Student: What is the target, and where does the antibody sit?

Tutor: It is a putative Se/S carrier protein-like domain-containing protein from Bacillota, possibly just one domain of it. The site spans a helix, neighbouring strands and a long loop. All structures and outcomes here are a structural model's predictions, plausible but never measured.

Student: The target sequence is: MTYFSTFFTHSGAIKFSKLCIDKGIPSDSGPVPRKLSSNCGIGVKFEYDGPHEDLYTEDMERVYTLENNVYTLIADYD

The starting Fv is: VH: QVQLVESGGGVVQPGRSLRLSCAASGFTFDDHYMHWVRQAPGKGLEWVAVMSSSSSYSDYVDSVKGRFTISRDNSKNTLYLQMNRLRAEDTAVYYCARNADVDWGSSSFYSSGALDVWGQGTTVTVSS VL: DIQMTQSPSSLSASVGDRVTITCRASQGIGYKLGWYQQKPGKAPKRLIYAASRLDSGVPSRFSGSGSGTEFTLTISSVQPEDFVTYYCLQSLFFLLTFGGGTKVEIK

Predicted structure:
């Protein structure tokens, strides 16, 4: 499953990216697309064979599934 | 054409200040993180600083923390580097570089965070 | 901080030789590594991003490989214009680190 998460802070996004690397989860970070709402404007795309709740951090703002450039909101922690 | 043009370099004495500018054109400046990279004469490349697209995040190499300030003006498509308390070891060519966009639609995970567009540089010489 | 160890610092080659340059990261960086070419007096130019993806317009004699901590740039058959300096760059967390560079010289 491909997820995309937005974060409340840049440091939160960096922390989550480090978590992905430590767990061997493919990930990439960068600017949130303008069509999505975000407080800090940084997001992380990641590939995980399970529910995103397994990887939850307090810095997660919104979580989407991402398929063929289509974002589907599945969690909103704001 | 995607272009970055640095200006503001010069010869200054130690302890003085200088402000570098980087004018961007041919792309949506507001969508990109921007960086400064420097190269001392005969030496390798050294990353200096990053500025987020919204100006909400910046960071620096340790040797310039507290002396250099990166900033941007998105209405003018311009990145800045304010360099205070300059030292001889700050002598370098300073490059402005664009952080590449992330391809969120790709099935592969590309950082795209690598520096894909560079200016030609502006030279700063700090000497008595 | 992530340290990048690039080797060798210089090498000599003849036109047509296979050239290999390596970078080692002090911690895992996934695929977040780029390779750059710099000609004297010019700005660097990106050759490879995401460890192995050729940038637009880069000749196919250039290839990149590796992941995690060990990365390699290969020039399959060195051409006269390739006798310049190469750098790797890690870009894991927007705090970037260049390798020390490799000068490729004509034998």
């Amino acid at each position: 499953m491909t997820y995309f998460s937005t974060f409340f802070t840049h440091s939160g996004a960096i922390k989550f990216s480090k978590l992905c690397i430590d767990k061997g989860i493919p990930s990439d970070s960068g600017p949130v697309p303008r069509k999505l709402s975000s407080n800090c404007g940084i997001g992380v795309k990641f590939e995980y064979d399970g529910p995103h709740e397994d990887l939850y951090t307090e810095d997660m703002e919104r979580v989407y599934t991402l398929e063929n450039n289509v974002y589907t909101l599945i969690a909103d922690y704001d | 054409q995607v272009q970055l043009v640095e200006s503001g370099g010069g010869v200054v004495q130690p302890g003085r200040s200088l402000r570098l500018s980087c004018a961007a054109s041919g792309f949506t400046f507001d969508d990109h993180y921007m960086h400064w990279v420097r190269q001392a004469p005969g030496k390798g490349l050294e990353w200096v600083a990053v500025m987020s697209s919204s100006s909400s995040y910046s960071d620096y190499v340790d040797s310039v923390k507290g002396r250099f300030t990166i900033s941007r003006d998105n209405s003018k498509n311009t990145l800045y580097l304010q360099m205070n308390r300059l030292r001889a070891e700050d002598t370098a060519v300073y490059y402005c570089a664009r952080n590449a966009d992330v391809d969120w639609g790709s099935s592969s995970f590309y950082s795209s965070g690598a520096l894909d567009v560079w200016g030609q540089g502006t030279t700063v010489t700090v000497s008595s | 901080d992530i340290q990048m160890t690039q080797s060798p610092s210089s090498l000599s080659a003849s036109v047509g030789d296979r050239v290999t340059i390596t970078c080692r990261a002090s911690q895992g960086i996934g695929y977040k590594l780029g390779w750059y070419q710099q000609k004297p007096g010019k700005a660097p130019k990106r050759l490879i991003y995401a460890a192995s993806r050729l940038d637009s317009g880069v000749p196919s004699r250039f290839s990149g490989s590796g992941s995690g901590t060990e990365f390699t740039l290969t020039i399959s058959s060195v051409q006269p214009e390739d006798f310049v300096t190469y750098y790797c760059l890690q870009s894991l967390f927007f705090l970037l680190t260049f390798g020390g560079g490799t000068k490729v010289e004509i034998k």

What holds them together?

Tutor: Numbering is sequential along each chain; antibody residues carry VH or VL, and unlabelled ones are the target's. VH Trp104 and VH Phe109 lie across the strands, and VL Phe93 rests on the helix. VH Asp31 forms a salt bridge with Arg34, as does VL Lys32 with Asp28.

Student: What does the first step, VH Y110D/VL F94S, do?

Tutor: It comes out ahead in the prediction and becomes the running best. VL Ser94 still touches Ile42, and VH Asp110, like the tyrosine, only grazes Asp28. The pose shifts, with VH Tyr33 giving up packing against His10 and gaining hydrogen bonds to the Val32 and Gly41 backbone. Smaller side chains may allow this reseating, but neither swap is isolated.

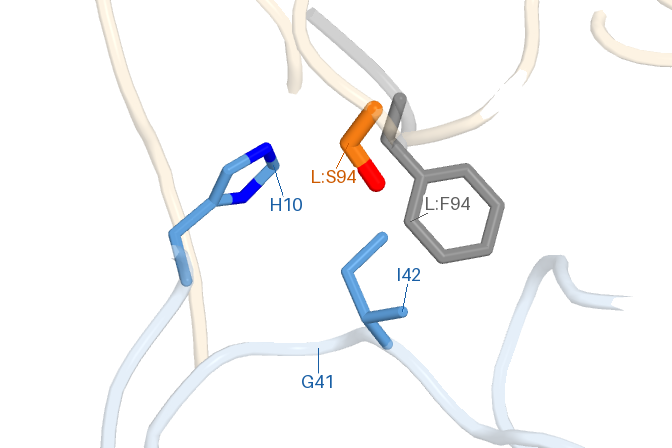
VL F94S near His10, Gly41 and Ile42, with the old binder laid onto the new pose, the old side chain gray, the new orange and target residues blue. Only one of the repeated predictions is pictured each time, with dashes for its possible hydrogen bonds; the text counts only contacts that most of the models share.

Student: What about VH S56N/V102A?

Tutor: It is far inferior by the score. VH Asn56 hydrogen-bonds to the Ser38 and Asn39 backbone, which serine hardly reaches. However, VH Ala102 loses valine's contact with Pro31, VH Tyr57 leaves Cys40, and VH Trp104 loses its backbone bond to Lys45. The new bonds apparently cannot repay those losses.

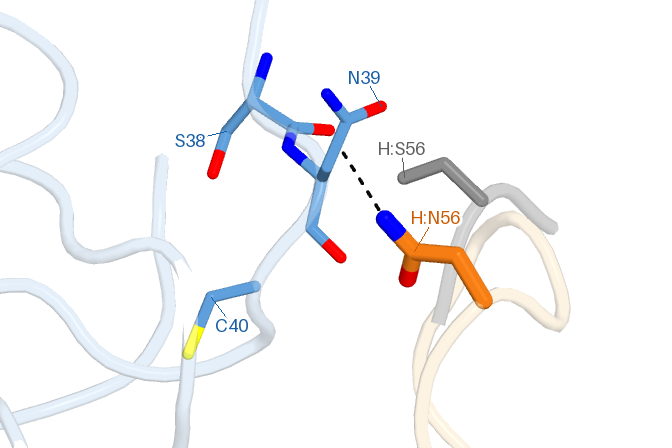
VH S56N beside Ser38, Asn39 and Cys40.

Student: And VH D103S/F109W?

Tutor: That underperforms badly in silico, with no reliable placement of the antibody. Beforehand, VH Asp103 only brushes Asn69, while VH Phe109 covers Pro26 to Asp28 and Lys45 to Glu47. Tryptophan may fit that surface less well than a phenyl ring, though the other swap could contribute.

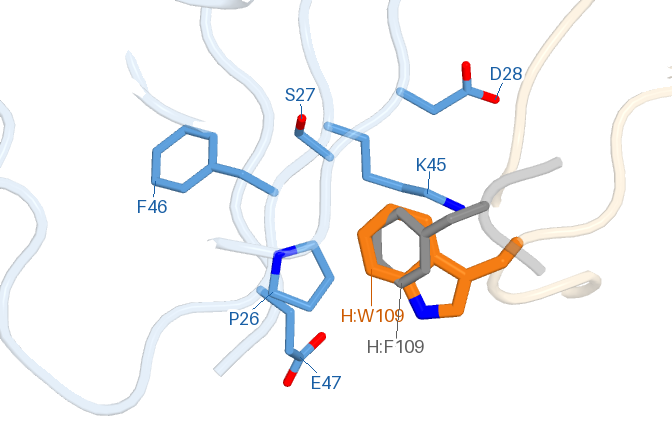
VH F109W with Pro26 to Asp28 and Lys45 to Glu47.

Student: How does VH Y33Q/VL L95T fare?

Tutor: It is predicted to be very damaging, and the complex becomes uncertain. VH Tyr33 combines packing against Pro31 with bonds to the loop's backbone, which flexible glutamine probably cannot reproduce. The leucine touching His10, VL Leu95, is replaced too.

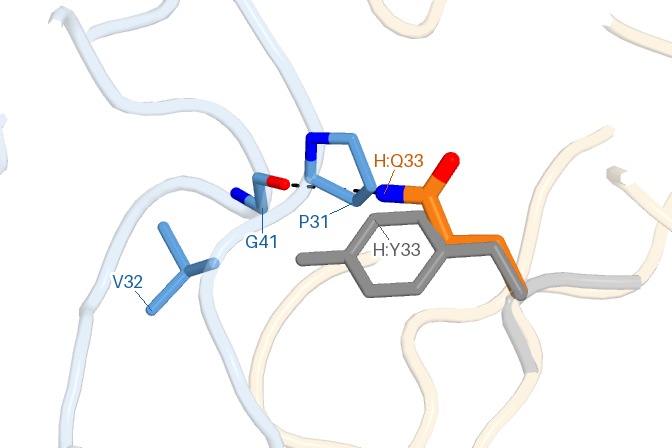
VH Y33Q with Pro31, Val32 and Gly41.

Student: What happens with VL L92A/L95Y?

Tutor: It comes out far behind, leaving no trustworthy pose to inspect. In the running best, VL Leu92 bonds through its backbone to Ser29 and VL Leu95 meets His10. Shrinking one leucine while enlarging the other might distort their loop.

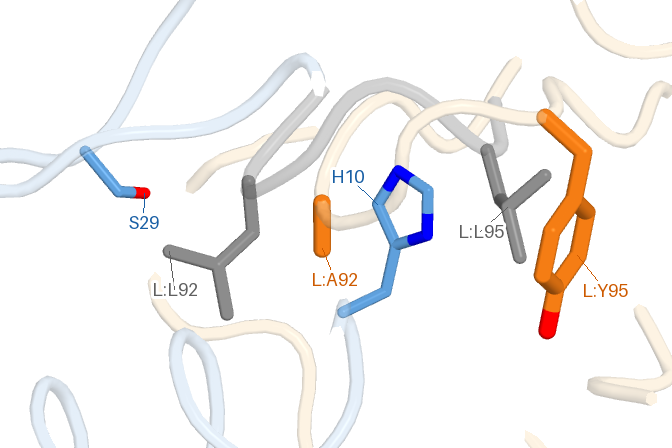
VL L92A/L95Y with His10 and Ser29.

Student: And VH S107Y/VH F109M/VL L95T?

Tutor: By the score, it is far inferior. None of the new residues holds steady contact, so the phenylalanine's broad strand coverage, the leucine's touch on His10 and the serine's faint one on Lys45 all disappear. Methionine is hydrophobic, but may be a poor substitute for a flat ring.

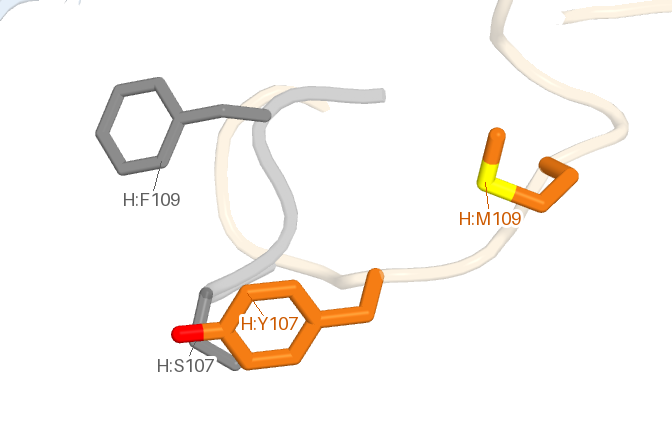
VH S107Y/F109M, with the old binder laid onto the new pose.

Student: What does VH S56D/F109L give?

Tutor: It underperforms severely, and the model cannot settle on a complex. Leucine may cover the strands less fully than VH Phe109 does. VH Asp56 also brings charge near Ser38 and Asn39, so the cause remains ambiguous.

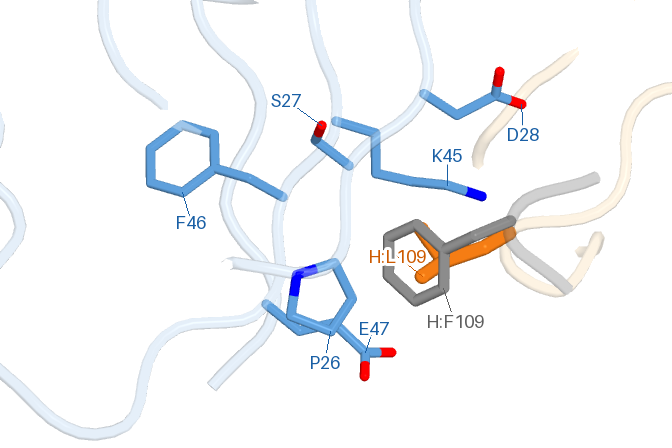
VH F109L with Pro26 to Asp28 and Lys45 to Glu47.

Student: How about VH S53E/VL S94Q/VL L95N?

Tutor: This step comes out behind. VH Glu53 lies against Arg34 as serine does, and VH Asp30 gains a salt bridge there. VL Gln94 touches Pro31 instead of Ile42, while VL Asn95 replaces packing against His10 with a hydrogen bond. Polar groups must shed water to make such contacts, which may cost more than it returns.

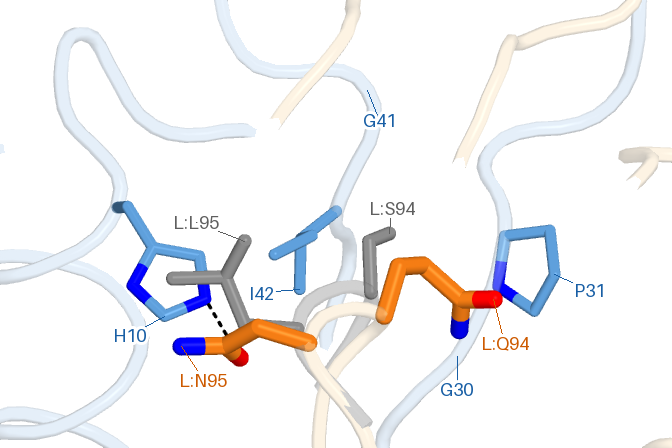
VL S94Q/L95N near His10, Pro31 and Ile42.

Student: And VH D31R/VL F93P?

Tutor: It is predicted to be damaging. VH Arg31 puts positive charge beside Arg34, turning a salt bridge into likely repulsion, although VH Asp30 takes up the pairing. VL Pro93 keeps Ser29 and Ile42 but loses the phenylalanine's helix contacts, and the VL Leu92 bond to Ser29 goes.

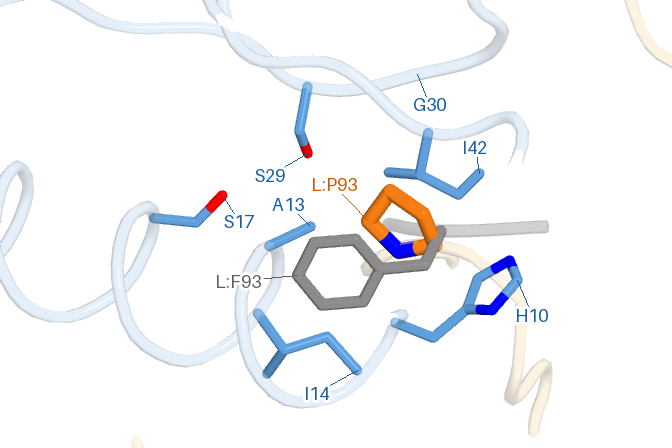
VL F93P near Ala13, Ile14, Ser17, Ser29 and Ile42.

Student: What about VH G105L/VL G30N?

Tutor: It outperforms the running best in silico, and both swaps carry forward. Where glycine offers only a backbone bond to Asn69, VH Leu105 nestles against Leu66, Asn69, Val70 and Tyr71, and VH Trp104 now reaches Tyr71 too. VL Asn30 adds a bond to the Ser27 backbone from a previously idle position. Covering that largely hydrophobic patch and adding the bond could each help.

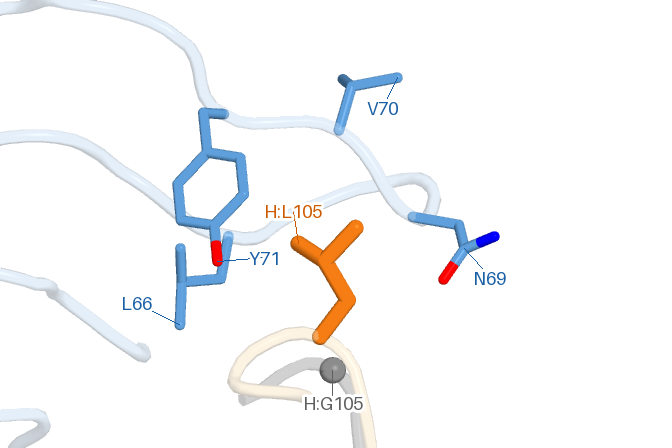
VH G105L with Leu66, Asn69, Val70 and Tyr71.

Student: How does VL L92A/F93D compare?

Tutor: It falls far behind in the prediction, with no dependable pose. It removes the VL Phe93 ring from His10, Ile14, Ser17 and Ile42, and trims VL Leu92. Alanine can still make a backbone bond to Ser29, but leucine may help position it.

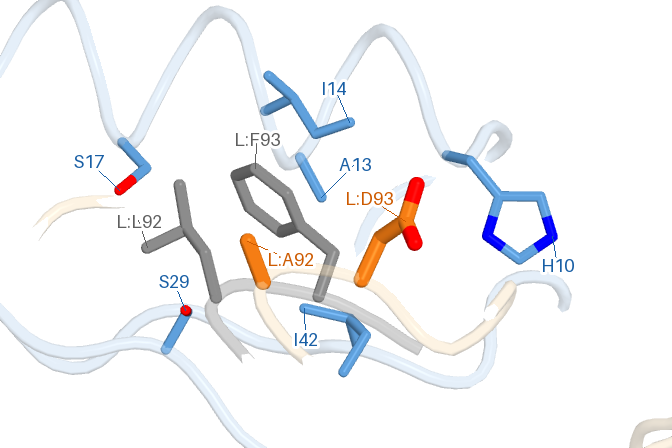
VL L92A/F93D near His10, Ile14, Ser17, Ser29 and Ile42.

Student: And VH F109A/VL S94T?

Tutor: That is much inferior by the score, and its placement is unreliable. A methyl group presumably cannot span the strands as VH Phe109 does. Threonine's branch might also disturb the spot where VL Ser94 bonds to His10 and touches Ile42.

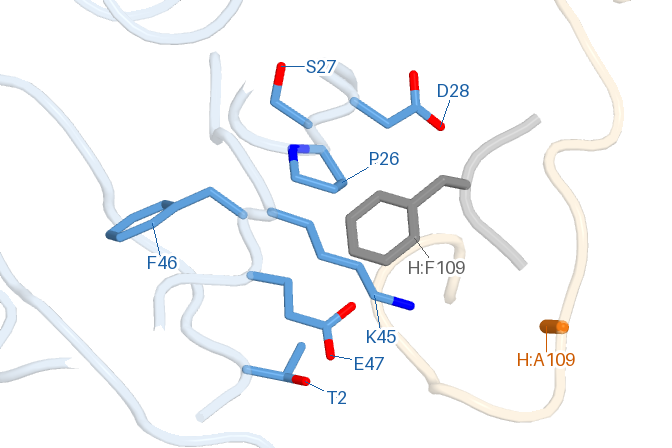
VH F109A laid onto the earlier design's pose, near Pro26, Ser27 and Lys45 to Glu47.

Student: What comes of VH S53Q/VH W104D/VL F93W?

Tutor: It underperforms heavily. VH Trp104 spreads over Phe4, Asp28 to Gly30, Pro33, Lys45 and Tyr71 and bonds to the Pro31 backbone, whereas aspartate merely skims the surface. VH Leu105 loses most of its patch as well. These losses probably outweigh new bonds from VH Gln53 to the Val32 backbone and VL Trp93 to Ser17.

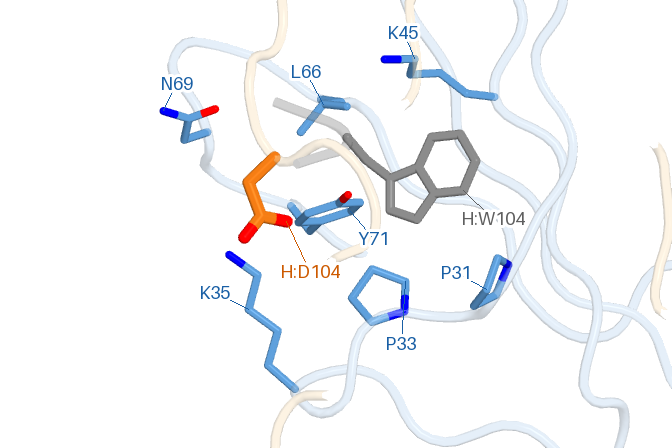
VH W104D near Pro31, Pro33, Lys45 and Tyr71.

Student: And VH S107R/VH S112D/VL N30H?

Tutor: The combination is predicted to be highly damaging, yielding no credible pose. Histidine may not reproduce the VL Asn30 bond to Ser27. The replaced serines have little or no target contact, so contacts say little about their part.

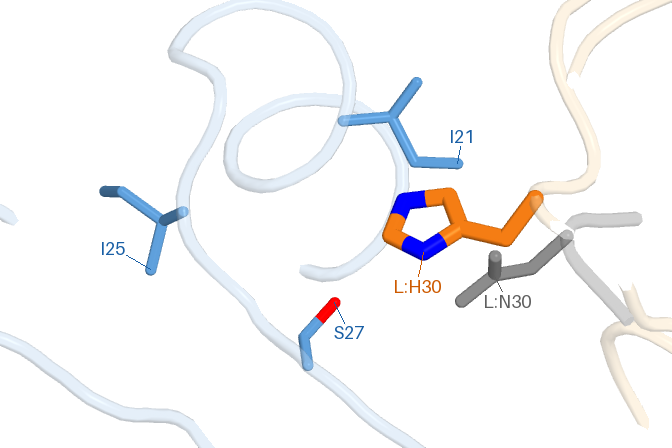
VL N30H with Ile21, Ile25 and Ser27.

Student: What does VH D30A/S106F do?

Tutor: It comes out far behind. VH Ala30 stays against Arg34 and adds a backbone bond. VH Phe106 trades serine's backbone bond to Lys45 for the patch around Val70, while VH Leu105 loses Val70 and VH Trp104 loses Pro33 and Tyr71. The new ring seems to compete with its neighbours for the same surface.

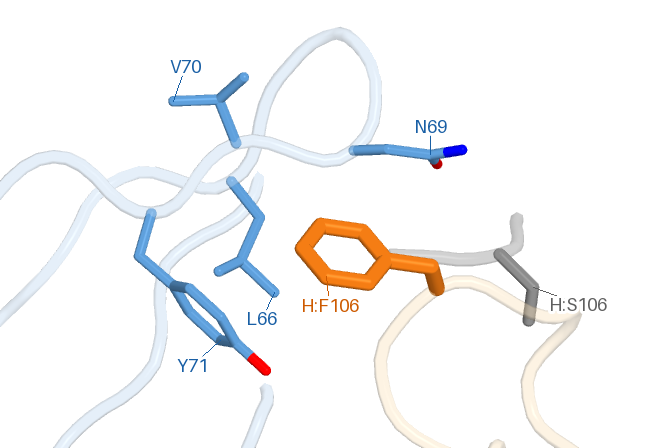
VH S106F with Leu66, Asn69, Val70 and Tyr71.

Student: How about VH D101E/VL F93D/VL L95N?

Tutor: It is superior by the score and becomes the running best. VL Asp93 keeps His10 and Ile14 but loses Ser17 and Ile42, VL Asn95 only brushes His10, and VH position 101 has no stable contact before or after. VH Ser56 gains a bond to the Ser38 backbone, while VL Gln27 loses one to Lys18. These contacts do not readily explain the gain, but VL F93D is evidently tolerated in this company.

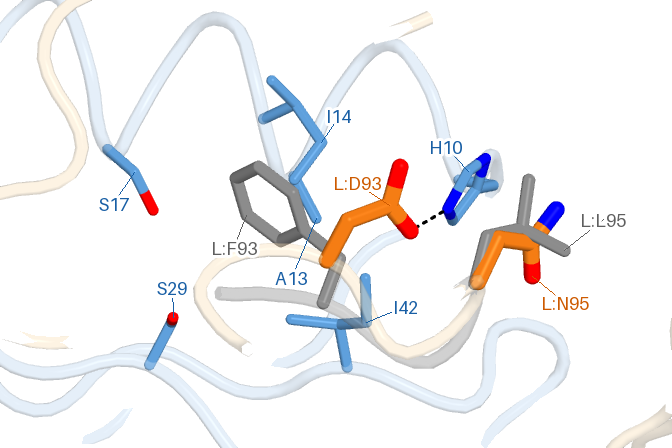
VL F93D/L95N near His10, Ile14, Ser17 and Ile42.

Student: And VH S53P/VL L92A?

Tutor: In silico, it underperforms by a wide margin. VL Leu92 leans on Ile14 and bonds to Ser29, whereas alanine scarcely reaches either. VH Pro53 swaps packing against Arg34 for a backbone bond, and VH Ser56 lets go of Ser38. Every step containing VL L92A fares very poorly, which implicates it without isolating it.

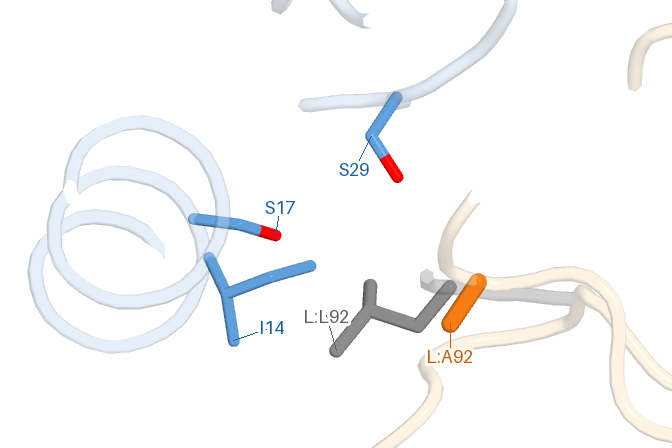
VL L92A with Ile14, Ser17 and Ser29.

Student: Which design is best overall?

Tutor: The one carrying VH D101E/G105L/Y110D and VL G30N/F93D/F94S/L95N. It comes out far ahead of the start, with a confidently predicted interface. Its sequence is: VH: QVQLVESGGGVVQPGRSLRLSCAASGFTFDDHYMHWVRQAPGKGLEWVAVMSSSSSYSDYVDSVKGRFTISRDNSKNTLYLQMNRLRAEDTAVYYCARNAEVDWLSSSFDSSGALDVWGQGTTVTVSS VL: DIQMTQSPSSLSASVGDRVTITCRASQGINYKLGWYQQKPGKAPKRLIYAASRLDSGVPSRFSGSGSGTEFTLTISSVQPEDFVTYYCLQSLDSNLTFGGGTKVEIK

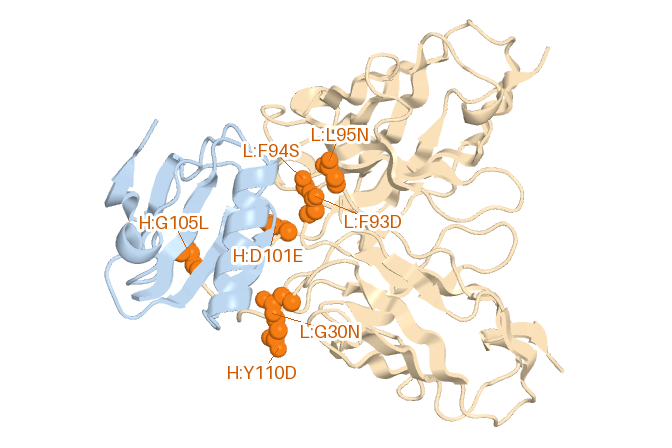
The whole final complex, with the target pale blue, the binder pale orange and side chains that differ from the start as orange spheres.

Student: So what does this target want from a binder?

Tutor: The predictions favor a hydrophobic centre: tryptophan at VH 104 and phenylalanine at VH 109 over the strands, with leucine at VH 105 on the patch around Val70. Around it, they favor VH Tyr33 bonding to the loop's backbone, VL Asn30 reaching Ser27, VL Leu92 beside Ile14 and a small serine at VL 94. Charges pair up, VH Asp31 with Arg34 and VL Lys32 with Asp28, while VL 93 and VL 95 can be polar in the right combination.

They disfavor replacing those VH aromatics, trimming VL Leu92, placing positive charge beside Arg34 and adding bulk at VH 106. Because the swaps always come in groups, each preference remains an inference.